# Designing a nanobody against a HicA family toxin

The target is a bacterial addiction module toxin of the HicA family: MPKRLNAREIEAFLKKGGFVLVSQEGSHRKWMNRSTGRMVIVPMHQGKELPIGTMMSIIKGSGLSKDFFGL

The starting nanobody, numbered sequentially, is: EVQLVESGGGLVQPGGSLRLSCAASGVTFSDSTMGWFRQAPGKGREFVATHDRFLGRVRTNYADSVKGRFTISRDNAGNSVYLQMNSLRAEDTAVYYCLFVAILSPDEGRADNYWGQGTQVTVSS

Predicted complex (target, then binder):
């Protein structure tokens, strides 16, 4: 089975990858890498695993490799 | 295709002021971030300021080095962002780049980044 990460785990990797939280509205948290200008949005719904498509879209938008996230 | 056109750069004495403008075309996004990064000779690109519109809320953010001197503002109708730079110092000399980040699918975590070609700001006696 492909490994899946929850929103909290994704955010921990984003922080390690140079992203900072720049805004939050409800359960949506916007992160920006201040070195590259890339932004991603992490939906924080009840601590459950992200849908695989959402997880992969965040990883792609971050500019960090799947390897960086341990996938 | 999104296009960004920066203007307003130039040569100014220390203590002077400049106002940068950036117009985005080809966009109709309600949720987006516009902002400014800069790059001095021999250095990496560094964050200056962002004007963030997200789910009906507006947030501005500034690098510590420019707080109190620079003000970012935005024309929602024109998709333009402005940087008012006051009390300029020699260390503010850089190429200033406009950033536009479109929020494509917030529930799917999708956003796209767009950069302008830059405008030179030189602060010198």
């Amino acid at each position: 089975m492909p490994k899946r990460l929850n929103a909290r785990e994704i955010e921990a990797f984003l922080k390690k990858g140079g992203f900072v939280l720049v805004s939050q509205e409800g359960s949506h948290r916007k992160w920006m890498n201040r070195s590259t200008g890339r932004m991603v949005i992490v939906p924080m719904h009840q601590g459950k695993e992200l849908p695989i498509g959402t997880m992969m879209s965040i990883i792609k938008g971050s500019g960090l490799s799947k390897d960086f996230f341990g996938l | 295709e999104v296009q960004l056109v920066e203007s307003g750069g130039g040569l100014v004495q220390p203590g002077g002021s400049l106002r940068l403008s950036c117009a985005a075309s080809g966009v109709t996004f309600s949720d987006s971030t516009m902002g400014w990064f800069r790059q001095a000779p021999g250095k990496g690109r560094e964050f200056v300021a962002t004007h963030d519109r997200f789910l009906g809320r507006v947030r501005t953010n500034y690098a510590d080095s420019v707080k109190g001197r620079f003000t970012i503002s935005r024309d929602n109708a024109g998709n333009s962002v402005y940087l008012q730079m006051n009390s300029l110092r020699a260390e503010d000399t850089a190429v200033y780049y406009c950033l536009f980040v479109a929020i494509l699918s917030p529930d799917e975590g999708r956003a796209d980044n767009y950069w302008g070609q830059g405008t030179q700001v030189t602060v010198s006696s």

All structures and binding effects here are model predictions, and experiments might show otherwise.

## Mutant 1: F54V/P106Y

Binder Phe54, in CDR2, packs against target Glu25, His28, Lys30 and Ile41, while Pro106, in CDR3, only grazes the target. Could F54V/P106Y give a tighter hold?

Prediction: No, the hold stays similar. Val54 keeps only target Glu25, but Tyr106 covers the other three residues, perhaps compensating. The starting sequence remains the working design.

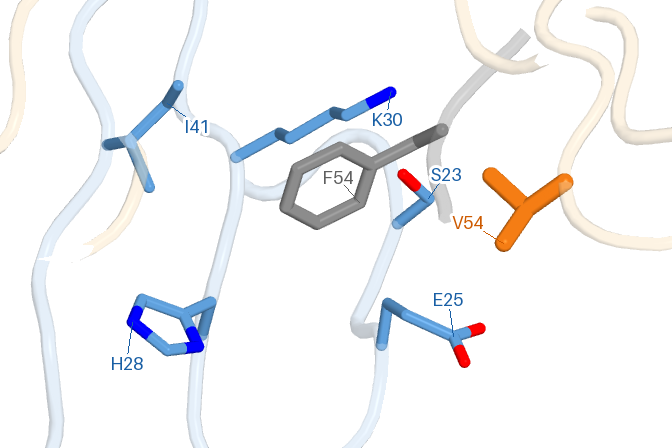
F54V near target Glu25, His28, Lys30 and Ile41, with the old side chain gray, the new one orange and target residues blue. Throughout, dashed lines are the polar contacts of just the one model drawn; the discussion ignores those that don't recur across predictions.

## Mutant 2: N113D

In CDR3, Asn113 hydrogen-bonds to the backbone of target Gly37 and rests against target Arg38. True or false: N113D would favor binding?

Prediction: False; it would disfavor binding, and is dropped. No reliable pose emerges, so the cause is uncertain, though aspartate lacks the amide that could donate a hydrogen bond to a backbone carbonyl.

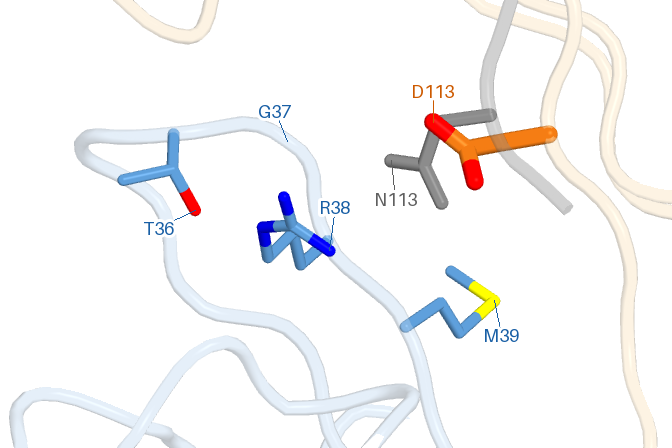
N113D near target Gly37, Arg38 and Met39.

## Mutant 3: L55I/P106E

Leu55, in CDR2, touches target Glu25 and His28; Pro106 sits at the margin. How does L55I/P106E compare with the working design?

Prediction: It probably matches it, so nothing is kept. Ile55 retains target Glu25 and Glu106 merely brushes target His28, suggesting that little of value is exchanged.

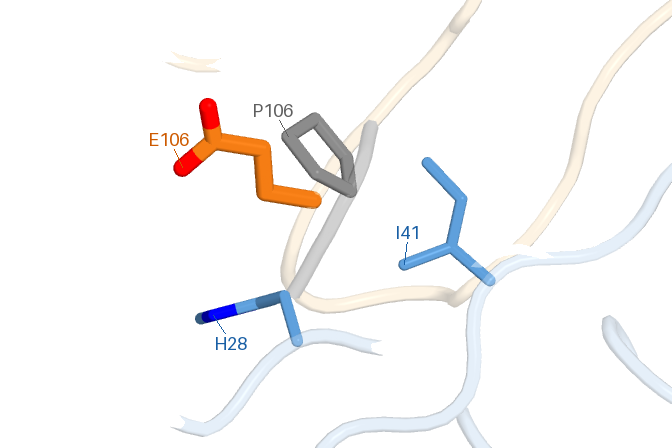
P106E near target His28 and Ile41.

## Mutant 4: L55D

Leu55 lies against the acidic target Glu25. With L55D, is binding tightened or loosened?

Prediction: Seemingly neither, and leucine stays. Asp55 still touches target Glu25 despite their like charges. This position may be exposed enough for water to screen the repulsion.

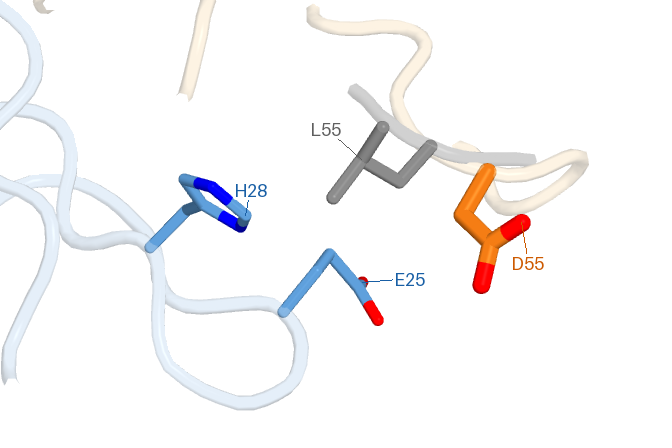
L55D near target Glu25 and His28.

## Mutant 5: D52K

Asp52, in CDR2, forms a salt bridge with target Lys30 and a hydrogen bond with target Ser23. Could D52K strengthen the grip?

Prediction: No, a far looser hold, so aspartate stays. The mutant has no dependable pose. Reversing the charge presumably replaces attraction to target Lys30 with repulsion.

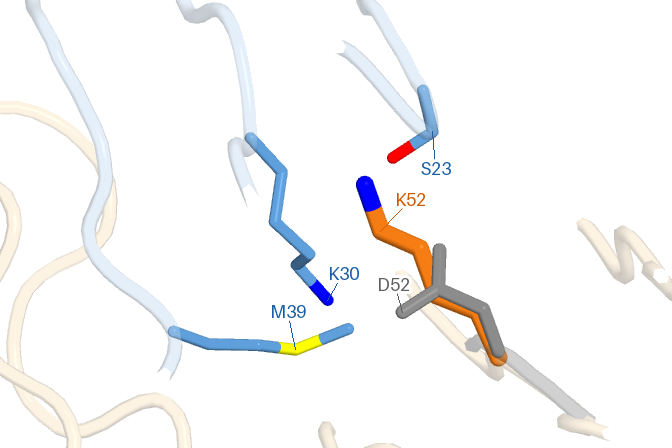
D52K laid onto the earlier design's pose, near target Ser23 and Lys30.

## Mutant 6: F54Y

The Phe54 ring meets target Glu25, His28, Lys30 and Ile41. True or false: adding a hydroxyl through F54Y would favor binding?

Prediction: False; binding would be essentially unaffected, and phenylalanine stays. Tyr54 hydrogen-bonds to target His28 but gives up target Ile41, apparently an even trade.

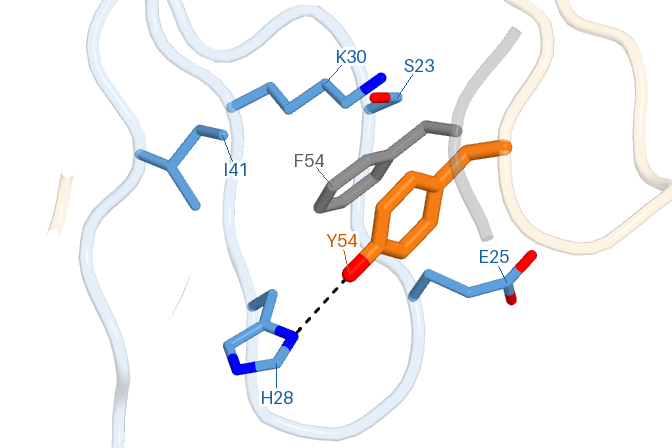
F54Y near target Glu25, His28, Lys30 and Ile41.

## Mutant 7: T33V/T50I

Thr33, in CDR1, hydrogen-bonds to target Lys30 and touches target Met39. Thr50, in CDR2, contacts target Met32. How does T33V/T50I compare with the working design?

Prediction: It probably outperforms it by a wide margin, and becomes the working design. Val33 packs against target Lys30 and Met39, Ile50 reaches target Val22, and framework Phe47 gains a backbone hydrogen bond with target Arg34. Nonpolar side chains plausibly suit these greasy strands better than hydroxyls do, though neither mutation can be credited alone.

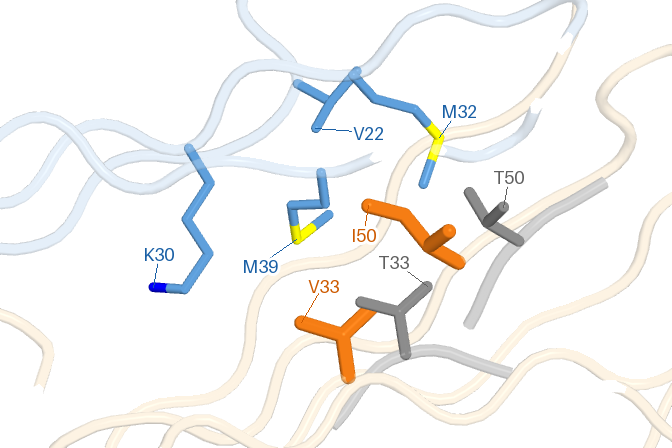
T33V/T50I near target Val22, Lys30, Met32 and Met39.

## Mutant 8: D52E

Asp52 bonds with and packs against target Ser23 and Lys30. With D52E, one carbon longer, is binding tightened or loosened?

Prediction: Loosened, by the look of it, so aspartate stays. Glu52 keeps the hydrogen bond and salt bridge but loses the packing, and binder Val33, Phe47 and Ile50 each lose a contact. Length seems to matter alongside charge.

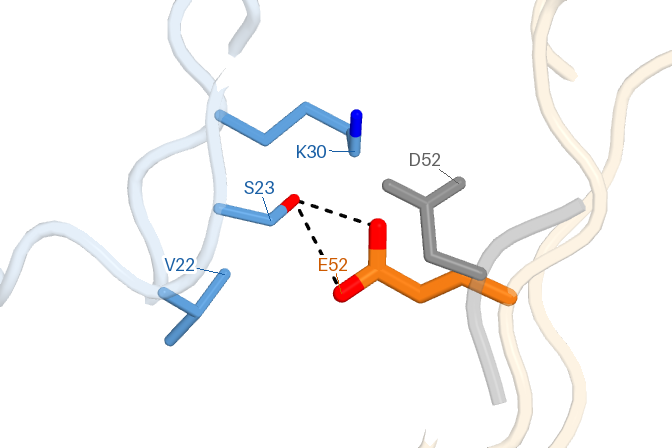
D52E near target Val22, Ser23 and Lys30.

## Mutant 9: R59Y/E108G

Arg59, in CDR2, now forms a salt bridge with target Glu25. Glu108, in CDR3, skims target Thr54 and Ser57. Could R59Y/E108G give a tighter hold?

Prediction: No, the hold stays similar, and neither is kept. Tyr59 hydrogen-bonds to target Glu25 and the Gln24 backbone, while binder Gly109 gains a backbone bond with target Ile41. These may just offset losing the salt bridge and binder Phe47's backbone bond.

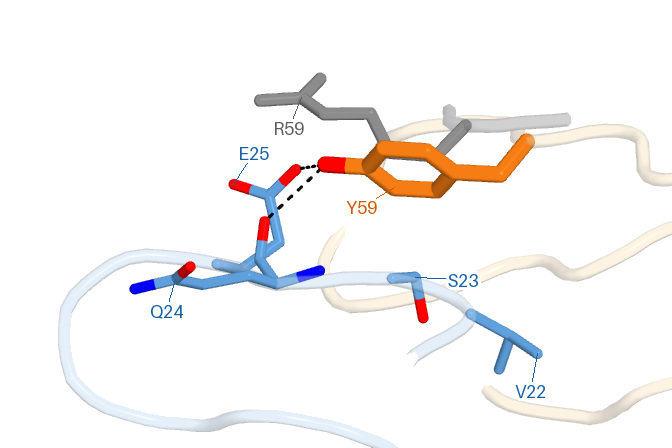
R59Y near target Ser23, Gln24 and Glu25.

## Mutant 10: P106V

In the working design, Pro106 now rests on target His28 and Ile41. True or false: P106V would favor binding?

Prediction: False; it would disfavor binding, so proline stays. Val106 touches the same residues, but binder Phe54 loses target His28 and Lys30. Valine, branched close to the backbone, may reshape the loop and disturb that ring.

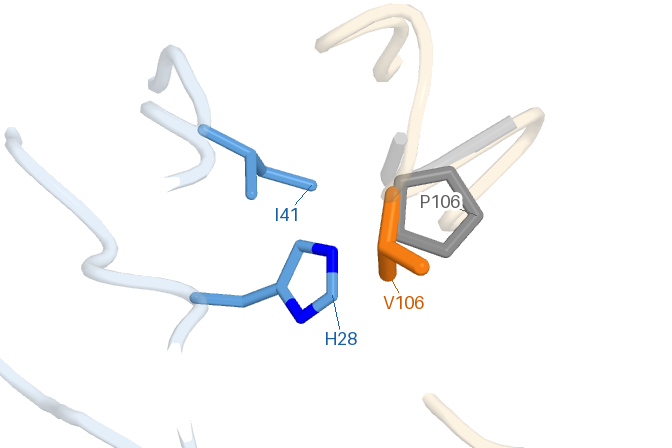
P106V near target His28 and Ile41.

## Mutant 11: V33F

Val33 nestles against target Lys30 and Met39. How does V33F compare with the working design?

Prediction: It probably falls far short, and is discarded. Phe33 trades target Lys30 for Met32, while binder Asp52, Phe54 and Asn61 each lose a contact. The ring is likely too bulky for this site.

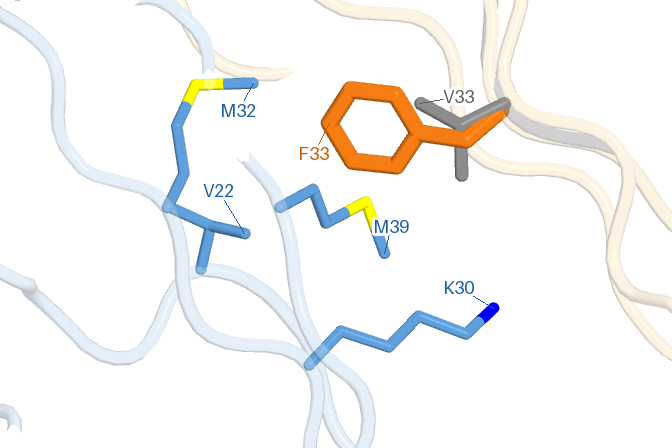
V33F near target Lys30, Met32 and Met39.

## Mutant 12: R57K

Arg57, in CDR2, packs against target Glu25 and forms a salt bridge with it. With R57K, is binding tightened or loosened?

Prediction: Seemingly neither, and arginine stays. Lys57 preserves both interactions, so either long, positive side chain appears to serve.

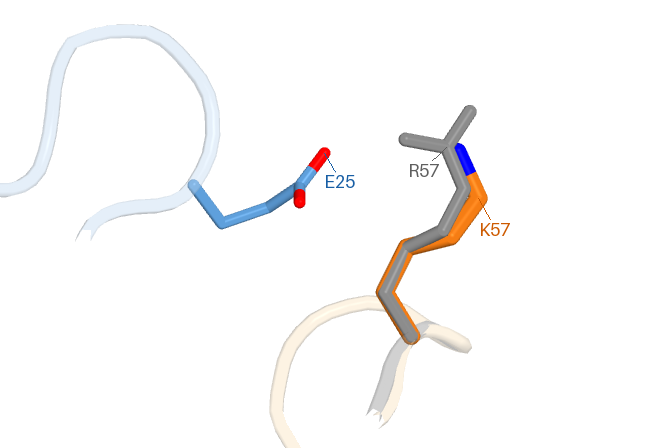
R57K beside target Glu25.

## Mutant 13: F54L

Phe54 currently covers target Glu25, His28 and Lys30. Could F54L improve the hold?

Prediction: No, a looser hold, so phenylalanine stays. Leu54 reaches only target Glu25, and binder Arg59 loses its salt bridge. This patch seems to prefer an aromatic ring, which Tyr106 may have supplied when Val54 was tolerated.

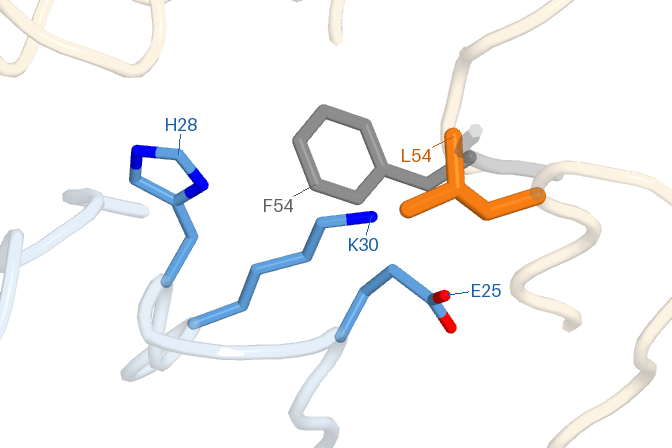
F54L near target Glu25, His28 and Lys30.

## Mutant 14: R59Y/N113Q

Arg59 pairs with target Glu25, and Asn113 bonds to the backbone of target Gly37. True or false: R59Y/N113Q would favor binding?

Prediction: False; it would disfavor binding, and the pair is dropped. Tyr59 again hydrogen-bonds to target Gln24 and Glu25, while Gln113 switches to the backbone of target Met39. The salt bridge goes, as does framework Asn61's bond to target Val22, but neither mutation can be singled out.

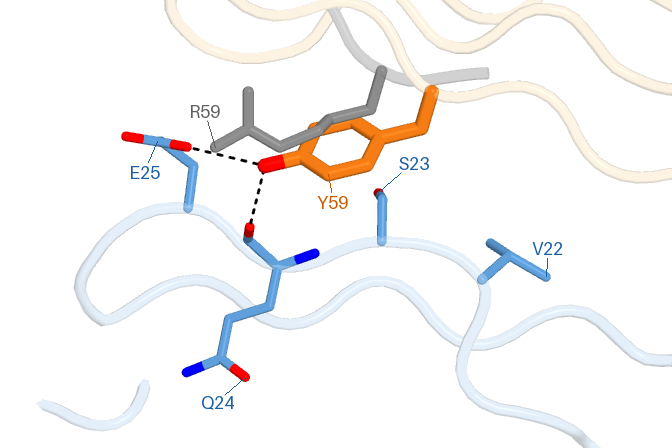
R59Y near target Ser23, Gln24 and Glu25.

## Mutant 15: A111M

Ala111, in CDR3, scarcely reaches target Met39 and Ile41. How does A111M compare with the working design?

Prediction: It probably outperforms it, and is carried forward. Met111 packs against target Lys30, Met39, Val40 and Ile41. Its long, flexible side chain likely fills nonpolar space that alanine leaves empty.

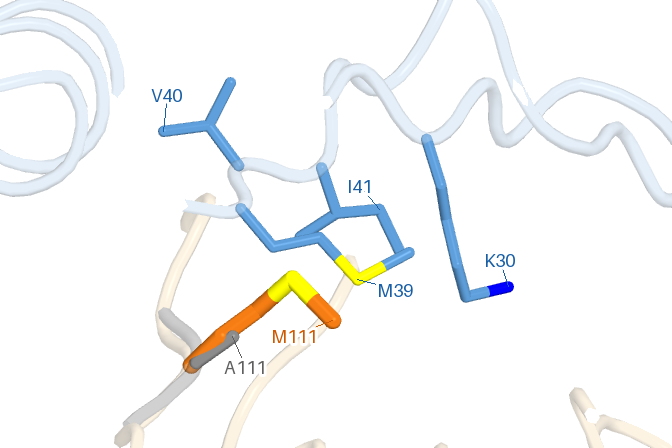
A111M near target Lys30, Met39, Val40 and Ile41.

## Mutant 16: N113Q

With Met111 in place, Asn113 makes only glancing contact with target Gly37, Arg38 and Met39. With N113Q, is binding tightened or loosened?

Prediction: Tightened, by the look of it, and Gln113 joins the working design. The longer amide hydrogen-bonds to the backbones of both target Gly37 and Met39. Its different showing in mutant 14 may reflect the presence of Tyr59 there, or the absence of Met111.

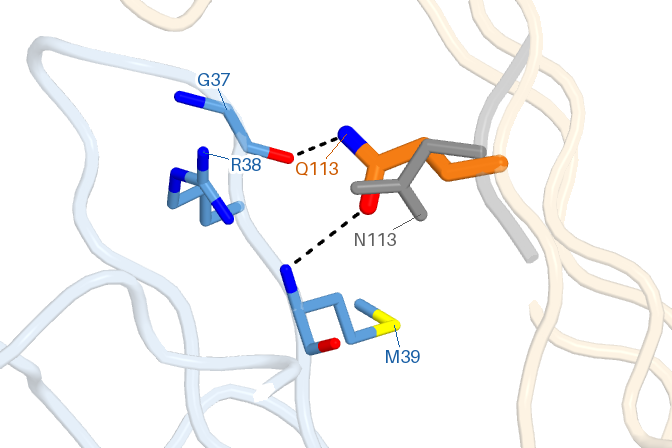
N113Q near target Gly37, Arg38 and Met39.

## Mutant 17: P106V

Pro106 now packs only against target His28. Could P106V tighten the hold in this setting?

Prediction: No, a far looser hold, so proline stays. Val106 adds target Ile41, but binder Ile103 and Met111 both lose target Lys30. Valine again seems to unsettle neighboring side chains.

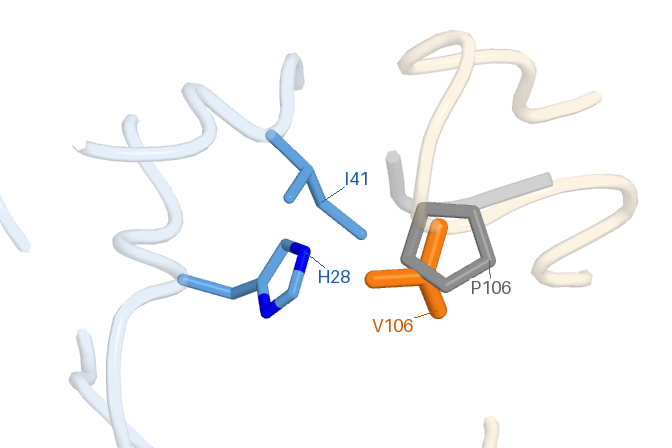
P106V near target His28 and Ile41.

## What the target wants

The best design is mutant 16, carrying T33V/T50I/A111M/N113Q, with a confidently modelled interface and far better predicted binding than the start: EVQLVESGGGLVQPGGSLRLSCAASGVTFSDSVMGWFRQAPGKGREFVAIHDRFLGRVRTNYADSVKGRFTISRDNAGNSVYLQMNSLRAEDTAVYYCLFVAILSPDEGRMDQYWGQGTQVTVSS

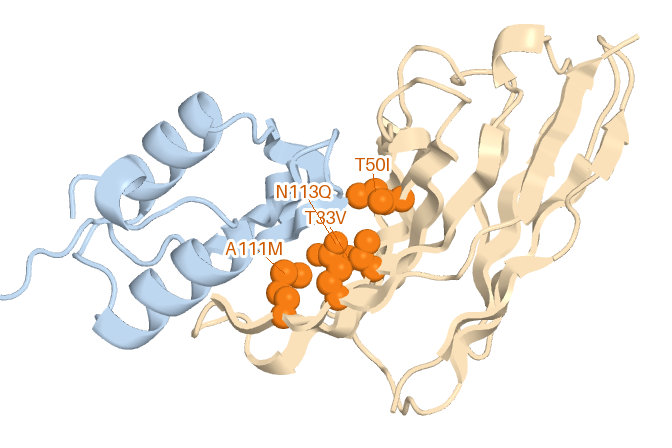
The final complex, with the target pale blue, the binder pale orange and the side chains that differ from the start as orange spheres.

The predictions favor nonpolar cover for the target's strands: compact Val33 together with Ile50, and long Met111, over target Val22, Lys30, Met39 and Ile41. Framework Phe37 and Phe47, never varied, cover target Met32 and Arg34.

Around that core, they favor a short acid at binder position 52 for target Lys30 and Ser23, an aromatic ring at 54, and, alongside Met111, glutamine at 113 to reach the target backbone. Binder arginines 57 and 59 pair with target Glu25; lysine serves equally at 57, and position 55 appears tolerant.

The predictions argue against a large ring at binder position 33, a longer or positive side chain at 52, leucine at 54, valine at 106 and aspartate at 113. A new contact appears worthwhile only if it does not cost more important ones nearby.